# Designing an antibody Fv against cobalt-precorrin-5B (C(1))-methyltransferase

The target is cobalt-precorrin-5B (C(1))-methyltransferase from Methanoregulaceae.

Target sequence: MEITGIPGASIHVSVPGGREVAKETLNPRIGIHGGISILGTTGLVEPWDDHLCESVRERASVPGRVVLTTGRTGLRWSRLLFPDWEVILIGGKIREVLQDRTGETVLCGLPALILRFLYPGILSGTGYDTVEELLQDPVFPGKMEHAFDLARKNYPNLRVVLLDRQGRVLGDSG

Starting Fv, numbered sequentially along each chain: VH: QVQLQESGPGLVAPSQSLSITCTVSGFSHTSYVDNWVRQPPGKGLEWLGMISYSGSTDYNSALKSRLSISKDNSKSQVFLKMNSLHTDDTARYYCARLLVIKKSYWGQGTTLTVSS VL: DIVLTQSPASLSASVGETVTITCRASGNIYPMLAWYQQKQGKSPQLLVYYASNLKDGVPSRFSGSGSGTQYSLKINSLQPEDFGSYYCQHYLDGPFTFGGGTKLEIK

Backbone model:
């Protein structure tokens, strides 16, 4: 396993649904004595911790434009949608990375982590426990638009692009 | 066949506390929110607060310090408690179960009179 | 908190007329607005959800519309059974406030 063509790159490892582990295991919760490891190059899956978070933050702090994404599905589709941009997998560290951003930024991926970040109360009063349930409800477009307005108010350089699992755009703030 | 029925004391003295029970029958879904709404005689509807199946609550901002909503899912009951009653709290009190806006089930309401 | 201003407060109209009731929100509610009908002595009944969707069983002479901060309930060809009070309610975020109501009286 190697990372090529990316100077100073860091490895984000997550196993949100388990599919990315077909050849290797990538999960901060897959423990080898108190952590996760991956095989790689050192081959190893490094535990998801402060060192990995700092490395991602440093990579994401570049002065130019970037696409930030929260998981492997978002990464796959973001590279297709933004072929000329640097796409960085940040996992759930959205606030930490965005507070350091000064350049044009796109946050692109599956809705759950992104919407809960932008609009923490999105499920309040709905009777749903998950964003996935909310997606099927007629109120979802209004909730999404509210989240986009919150994003514009709080992060003026941020564009949000929400995807379904097939890479179709559910919504785009820009 | 969904039914909601409020049960309360009817008449309470000022400064005392109100406790109303809403009993729900004919319903097995868990994606819902229970609301409390009151209506003073001849006046409009006033939202008091809500509780989700999982127990998350929210309250009318002006009344929040006096309100408590709780529930017992095993008995399909929702409870409204209001402290420090005033005569202005005289109203019909409703419980209503909402399935994210598509369906609305209301009890018939129970009248509370606050009087010495 | 979102405040809903409903107008008119009362309205008299004849059977067969068309009336419109308005609801203005103090901020964007991303069409998360419901309309209720309450007949005297009865519990409120949902008519419209998400600003424009009729609840099943509601006559098609009722229609809701609006976006942003401006919303309406229109009743075409009034019938005697449409007499009562009408309330808007938003459900964007708590508190889920109601409008002040419109009392519709049939001449």
């Amino acid at each position: 396993m190697e990372i090529t063509g990316i100077p100073g790159a860091s490895i984000h490892v997550s196993v949100p649904g388990g599919r990315e582990v077909a050849k290797e295991t990538l999960n901060p919760r897959i423990g080898i004595h108190g952590g996760i490891s991956i095989l790689g190059t050192t081959g190893l899956v490094e535990p998801w911790d402060d060192h990995l978070c700092e490395s991602v933050r440093e990579r994401a702090s570049v002065p130019g434009r970037v696409v930030l994404t929260t998981g492997r599905t978002g990464l796959r589709w973001s590279r297709l949608l933004f072929p000329d941009w640097e796409v960085i997998l940040i996992g759930g560290k959205i606030r930490e990375v965005l507070q350091d951003r000064t350049g044009e930024t796109v946050l692109c991926g599956l809705p759950a982590l992104i919407l809960r970040f932008l609009y923490p109360g999105i499920l309040s009063g709905t009777g749903y426990d998950t964003v996935e349930e909310l997606l099927q409800d007629p109120v979802f477009p209004g909730k999404m638009e509210h989240a986009f307005d919150l994003a514009r108010k709080n992060y003026p350089n941020l564009r949000v692009v929400l995807l379904d699992r097939q890479g179709r755009v559910l919504g785009d703030s820009g | 066949q969904v039914q909601l029925q409020e049960s309360g004391p009817g008449l309470v003295a000022p400064s005392q506390s109100l406790s109303i029970t809403c009993t729900v029958s004919g319903f097995s879904h868990t994606s819902y929110v229970d609301n409390w709404v009151r209506q003073p005689p001849g006046k409009g509807l006033e939202w008091l607060g809500m509780i989700s199946y999982s127990g998350s609550t929210d309250y009318n901002s002006a009344l929040k310090s006096r309100l408590s909503i709780s529930k017992d899912n095993s008995k399909s009951q929702v409870f409204l408690k209001m402290n420090s009653l005033h005569t202005d709290d005289t109203a019909r009190y409703y419980c209503a179960r909402l399935l994210v806006i598509k369906k609305s089930y209301w009890g018939q309401g129970t009248t509370l009179t606050v009087s010495s | 908190d979102i405040v809903l201003t409903q107008s008119p407060a009362s309205l008299s109209a004849s059977v067969g007329e068309t009336v419109t009731i308005t609801c203005r929100a103090s901020g964007n509610i991303y069409p998360m607005l419901a309309w209720y009908q309450q007949k005297q002595g009865k519990s409120p009944q949902l008519l419209v959800y998400y600003a424009s969707n009729l609840k099943d069983g509601v006559p098609s002479r009722f229609s809701g519309s609006g976006s942003g901060t401006q919303y309406s309930l229109k009743i075409n060809s009034l019938q005697p059974e449409d007499f009562g009070s009408y309330y808007c309610q938003h459900y964007l975020d708590g508190p889920f406030t109601f409008g002040g109501g419109t009392k519709l009286e049939i001449k």

All structures and all effects on binding described here are computed predictions, not measurements.

## The light-chain loops

In trial 1, VL Gly94Ala ranks about level with the starting design, which remains the template, the best design so far and the basis for the next trial. Neither glycine nor alanine at this CDR-L3 position keeps steady contact with the target. A hydrogen bond appears elsewhere, between VH Asp58 and target Ser124, without lifting the ranking.

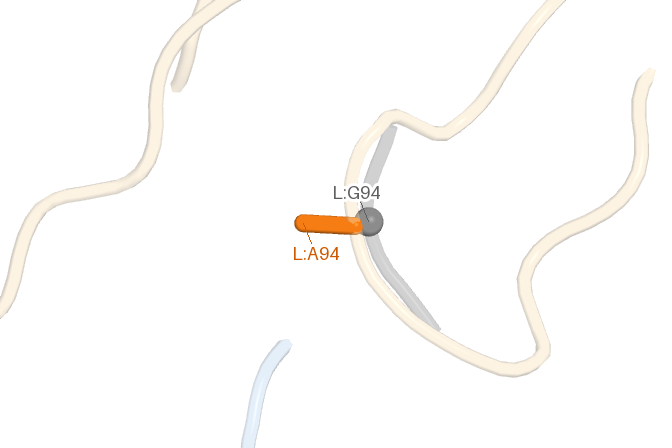
VL Gly94Ala, with the old residue in gray and the new in orange; target residues, blue in the close-ups, are too distant to be drawn here. Only one of the repeated predictions is pictured each time, with dashes for its possible hydrogen bonds; the description keeps to bonds found in a majority of the models.

Trial 2 combines VL Tyr30Phe, Leu92Ile and Phe96Tyr, and ranks far lower. In the template, VL Tyr30 of CDR-L1 lies along a target helix against Gly142, Glu145, His146 and Asp149, hydrogen bonding to His146 and Asp149. Phenylalanine keeps the packing but has no hydroxyl to make those bonds. In CDR-L3, the backbone hydrogen bond of VL residue 92 moves from target Lys143 to Tyr119, while VL Tyr96 adds bonds to the backbone of target Ser124 and Gly125. The missing hydroxyl is a plausible cause, although the trial cannot separate the three mutations.

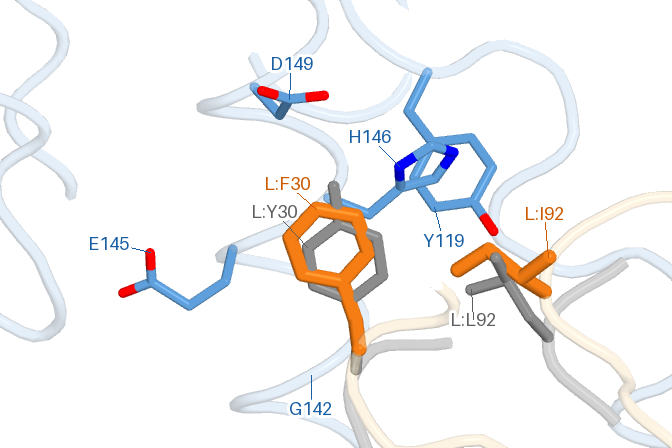
VL Tyr30Phe and Leu92Ile, with target Tyr119, Gly142, Glu145, His146 and Asp149.

VL Phe96Lys, the only mutation in trial 3, also ranks far lower. The phenylalanine ring rests on target Gly125, where the absence of a side chain leaves the loop backbone accessible. Lysine finds no lasting partner, the Fv shifts on the target, and VL Tyr50 loses its contact with target Pro138. A flexible, charged side chain seems a poor substitute for a flat ring here.

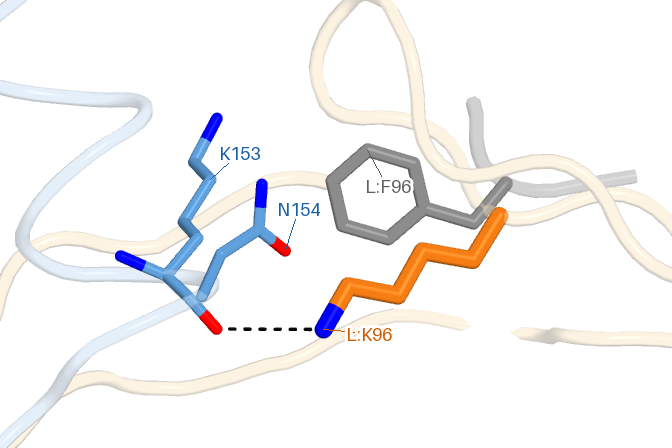
VL Phe96Lys, with the old binder superimposed on the new pose and target Lys153 and Asn154 drawn.

## CDR-H2 and the target loop around Ser124

Trial 4 joins VH Tyr53Lys and Asp58Glu with VL Gly94Ala, and the variant ranks higher. In CDR-H2, VH Glu58 hydrogen bonds to target Ser124, whereas the template's shorter aspartate has no steady contact. VH residue 53 and VL residue 94 have none before or after. Elsewhere, VH Ser31 bonds to the backbone of target Gly127, VH Lys102 forms a salt bridge with target Asp137, and VL Met32 reaches target Val139, while VH Met50 leaves target Gly125.

Glutamate's extra reach may help, but trial 1 gains a similar bond to no benefit. Since VL Gly94Ala is neutral alone, one or both VH mutations probably matter. All three carry forward into the new template.

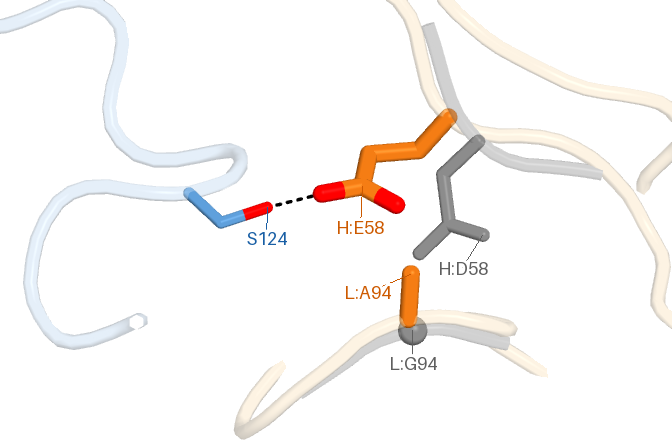
VH Asp58Glu and VL Gly94Ala, with target Ser124.

## The target helix around His146

With VL Tyr30Gly, Leu92Tyr and Asp93Gln, trial 5 falls far lower in the ranking. The Fv cannot be placed reliably, so its new contacts are unknown. In the template, all three mutated residues touch target His146, and VL Asp93 hydrogen bonds to it and to target Tyr119. Removing a ring, adding bulk and neutralizing a charge together probably disrupts this cluster.

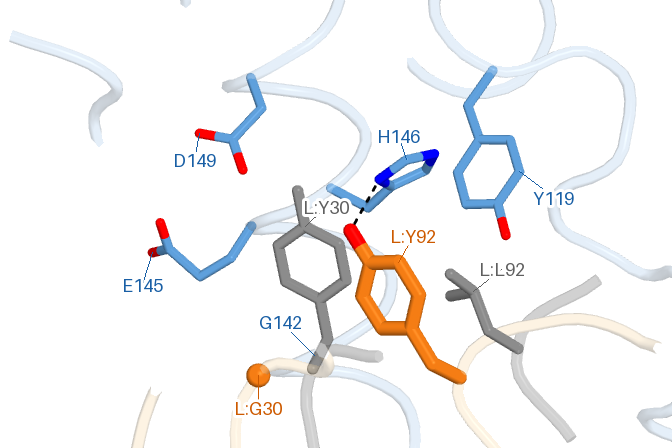
VL Leu92Tyr and Tyr30Gly, with target Tyr119, Gly142, Glu145, His146 and Asp149.

Trial 6 tests VL Asp93Ile alone, which ranks far lower than the template. The hydrocarbon side chain cannot replace the carboxylate's hydrogen bonds to target Tyr119 and His146, and it makes no stable contact of its own. VL Tyr30 also loses its bond to target His146. This suggests that VL Asp93 supports a polar network shared by CDR-L1 and CDR-L3.

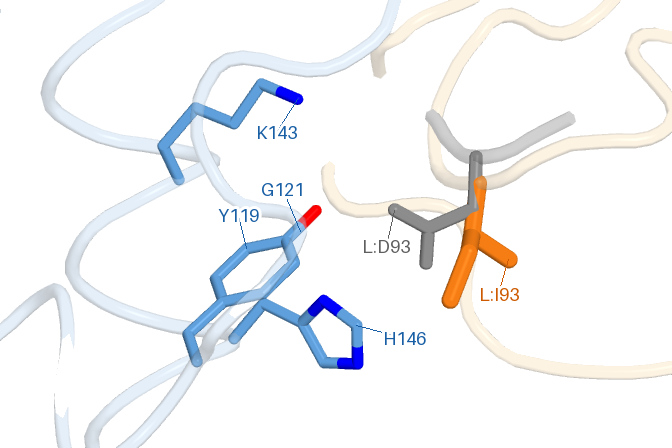
VL Asp93Ile, with target Tyr119, Gly121, Lys143 and His146.

In trial 7, VH Glu58Gln with VL Tyr30Arg and Tyr50Gln gives a far lower ranking. VL Arg30 forms a salt bridge with target Asp149 but gives up target His146. In CDR-L2, VL Tyr50 covers target Pro138 and Val139 and bonds to the backbone of Gly142, whereas glutamine retains only Val139. VH Gln58 merely grazes target Ser124, and the VH Lys102 salt bridge disappears. The new charge pair, even with fresh contacts from VH Tyr32 and VL Phe96, apparently cannot offset these losses.

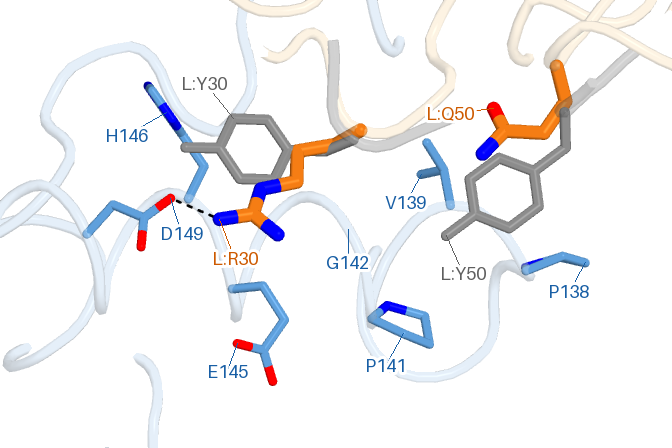
VL Tyr30Arg and Tyr50Gln, with target Pro138, Val139, Gly142, His146 and Asp149 among the residues drawn.

Trial 8 introduces VH Ser31Trp with VL Asn28Tyr and Tyr30Phe, and it too ranks far lower. No dependable pose emerges. In the template, VH Ser31 of CDR-H1 bonds to the backbone of target Gly127, and VL Asn28 of CDR-L1 just brushes target Asp149. Large rings may fit poorly at these sites, but VL Tyr30 again loses its hydroxyl, so the cause remains uncertain.

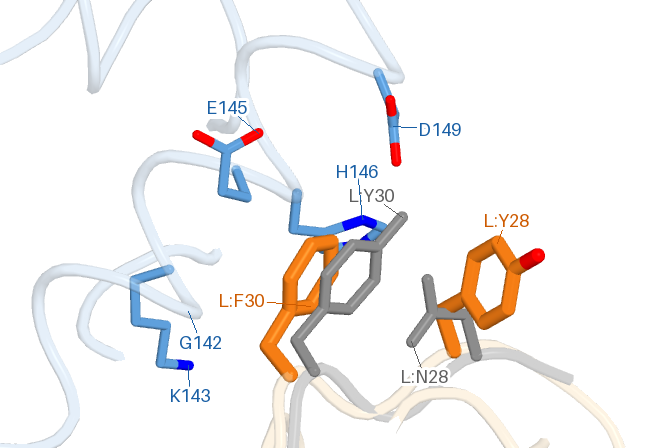
VL Tyr30Phe and Asn28Tyr, overlaid on the earlier design's pose, with target Gly142, Lys143, Glu145, His146 and Asp149.

The single mutation of trial 9, VL Met32Ile, ranks higher. Either side chain at this CDR-L1 position sits against target Val139, Gly142 and Lys143, so the contacts change only elsewhere. VL Tyr49, a framework residue, now meets target Pro138, VL Tyr50 settles against target Gly142, and VH Met50 returns to target Gly125. VH Val100 loses target Gly127, and the salt bridge from VH Lys102 to target Asp137 goes as well. Isoleucine is β-branched and less flexible than methionine, which may seat the neighboring rings better. The mutation joins the template.

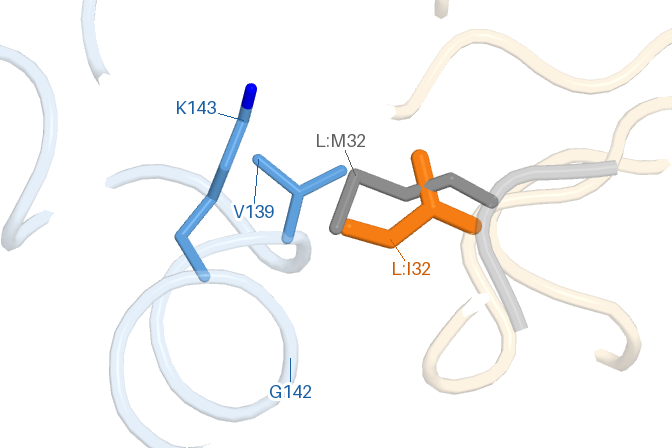
VL Met32Ile, with target Val139, Gly142 and Lys143.

## CDR-L3 and its neighboring loops

Trial 10, comprising VH Val100Gly and VL Leu92Tyr and Asp93Lys, ranks far lower than the updated template. Its pose is too uncertain to interpret. Glycine removes the CDR-H3 side chain that lies against target Tyr128, tyrosine adds bulk beside target His146, and lysine replaces a hydrogen-bond acceptor with a positively charged donor. Any of these could contribute.

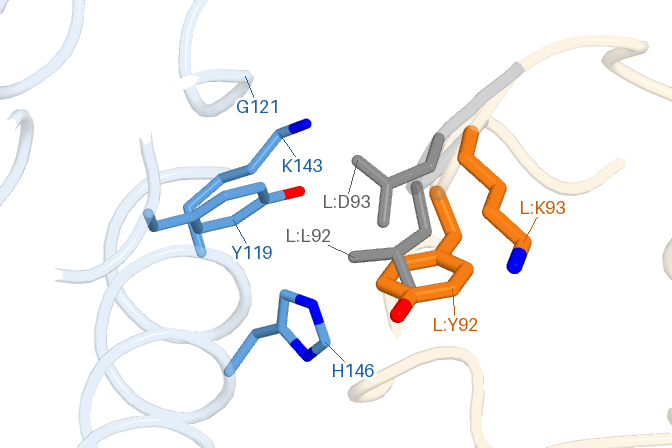
VL Leu92Tyr and Asp93Lys, with target Tyr119, Gly121, Lys143 and His146.

VL Tyr50Met, Leu92Ile and Asp93Asn together rank lower in trial 11. VL Asn93 preserves the hydrogen bonds to target Tyr119 and His146, as suits an amide of aspartate's size. VL Ile92 keeps leucine's contacts and adds others with target Tyr119 and Lys143. VL Met50, however, holds only target Val139, losing Pro138 and Gly142, while VL Tyr49 and VH Met50 also lose their packing. Removal of the VL Tyr50 side chain is a likely explanation, though the lost charge at VL position 93 may count too.

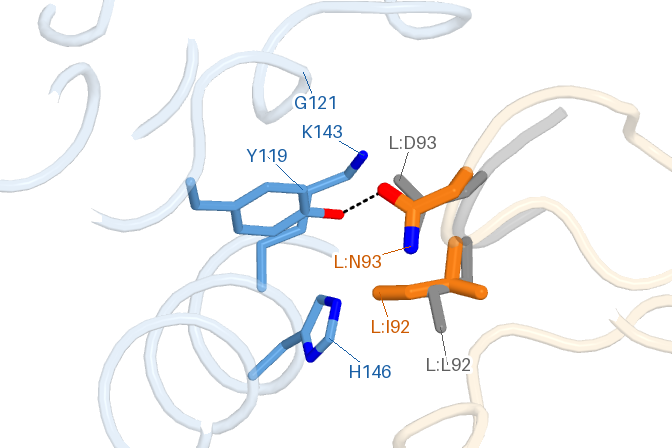
VL Asp93Asn and Leu92Ile, with target Tyr119, Gly121, Lys143 and His146.

## CDR-L1 along the helix

Trial 12 makes VL Tyr30Phe, Ile32Phe and Asp93Lys, and the ranking is far lower. The prediction does not settle on a trustworthy arrangement. The variant lacks the hydroxyl and carboxylate that bond to target His146, and the ring at VL position 32 may crowd the helix near target Gly142. Their separate effects cannot be resolved.

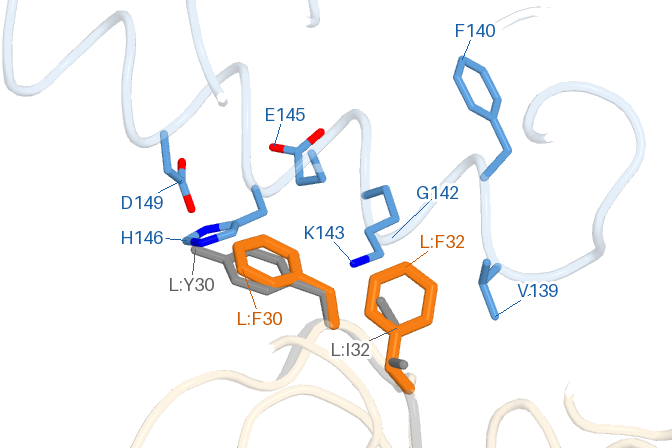
VL Tyr30Phe and Ile32Phe, overlaid on the earlier design's pose, with target residues including Val139, Gly142, Lys143, His146 and Asp149.

On its own, VL Tyr30Met ranks lower in trial 13. Methionine still covers target Gly142, Glu145, His146 and Asp149, and VH Ser31 gains contact with target Tyr128, but the tyrosine's hydrogen bonds are gone. Covering the helix thus appears insufficient. The hydroxyl, perhaps together with the rigid ring that positions it, seems to give tyrosine its advantage.

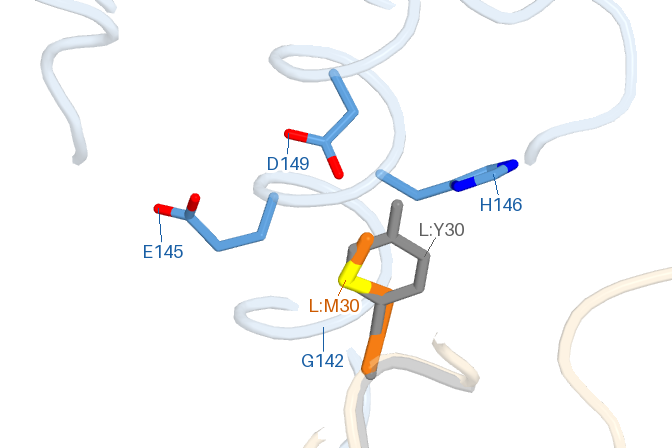
VL Tyr30Met, with target Gly142, Glu145, His146 and Asp149.

## Across the target loop and helix

In trial 14, VL Tyr91Arg leaves the ranking essentially unchanged and is not carried forward. This CDR-L3 tyrosine only skims target Val139 and Lys143 in the template, and arginine instead hydrogen bonds to the backbone of target Gly125. The exchange appears roughly even, suggesting some tolerance at this position.

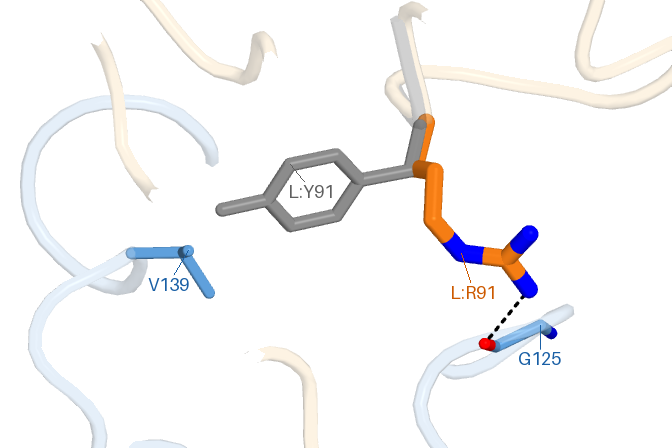
VL Tyr91Arg, with target Gly125 and Val139.

Trial 15 combines VH Glu58Thr and Val100Phe with VL Tyr30His, and ranks far lower. The short VH Thr58 scarcely reaches target Ser124, while VH Phe100 meets target Tyr128 as valine does. VL His30 keeps a hydrogen bond to target Asp149 but loses the bond to His146, and VL Tyr49 parts from target Pro138. Weakened polar contacts at both loop and helix may explain the drop, although no single mutation is isolated.

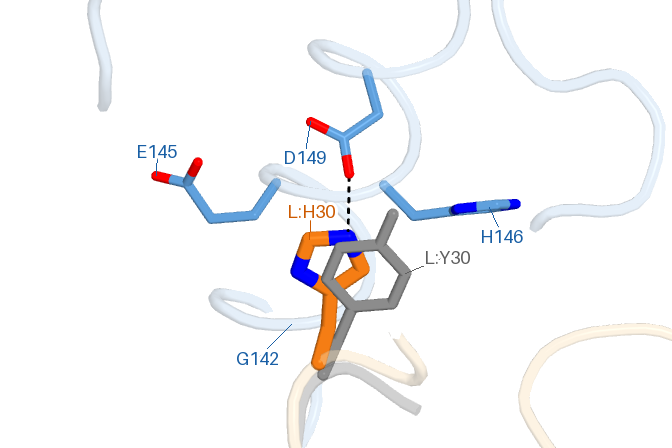
VL Tyr30His, with target Gly142, Glu145, His146 and Asp149.

## The whole interface

The best design is the template from trial 9, carrying VH Tyr53Lys and Asp58Glu and VL Met32Ile and Gly94Ala. It ranks higher than the starting design, and its interface is predicted with confidence.

Final sequence: VH: QVQLQESGPGLVAPSQSLSITCTVSGFSHTSYVDNWVRQPPGKGLEWLGMISKSGSTEYNSALKSRLSISKDNSKSQVFLKMNSLHTDDTARYYCARLLVIKKSYWGQGTTLTVSS VL: DIVLTQSPASLSASVGETVTITCRASGNIYPILAWYQQKQGKSPQLLVYYASNLKDGVPSRFSGSGSGTQYSLKINSLQPEDFGSYYCQHYLDAPFTFGGGTKLEIK

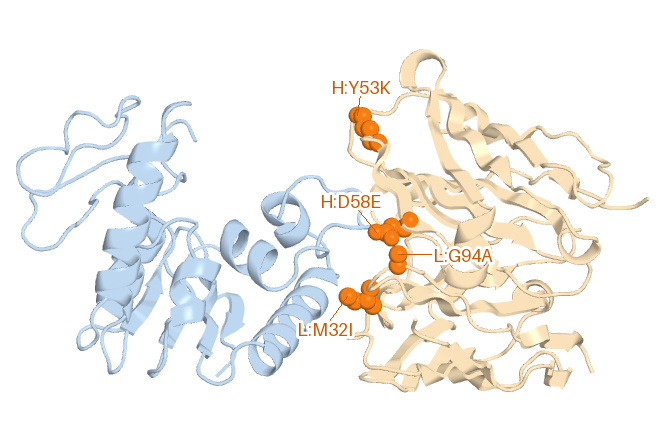
The final complex, with the target in pale blue, the binder in pale orange and the side chains that differ from the start as orange spheres.

The predictions favor a binder that surrounds target His146 with hydrogen-bonding partners. Tyrosine suits VL position 30, where it covers the helix and bonds to target His146 and Asp149. Aspartate suits VL position 93, where it links target His146 and Tyr119, with VL Leu92 packed alongside. Nearby, the favored residues are isoleucine at VL position 32 and tyrosine at VL position 50, which together cover target Pro138, Val139, Gly142 and Lys143.

At the target loop, the predictions favor a ring at VL position 96 against Gly125, with VH Val33 and Met50 beside it. The best design also has VH Val100 against target Tyr128 and VH Glu58 reaching target Ser124, though neither position is tested alone. VL positions 91 and 94 tolerate the substitutions tried.

The clearest changes to avoid are isoleucine at VL position 93, lysine at VL position 96 and replacement of VL Tyr30, since every variant lacking that tyrosine ranks lower. Combined mutations also argue, less directly, against giving up VL Tyr50. For predicted binding, preserving the existing fit appears to matter more than adding a stray hydrogen bond or salt bridge.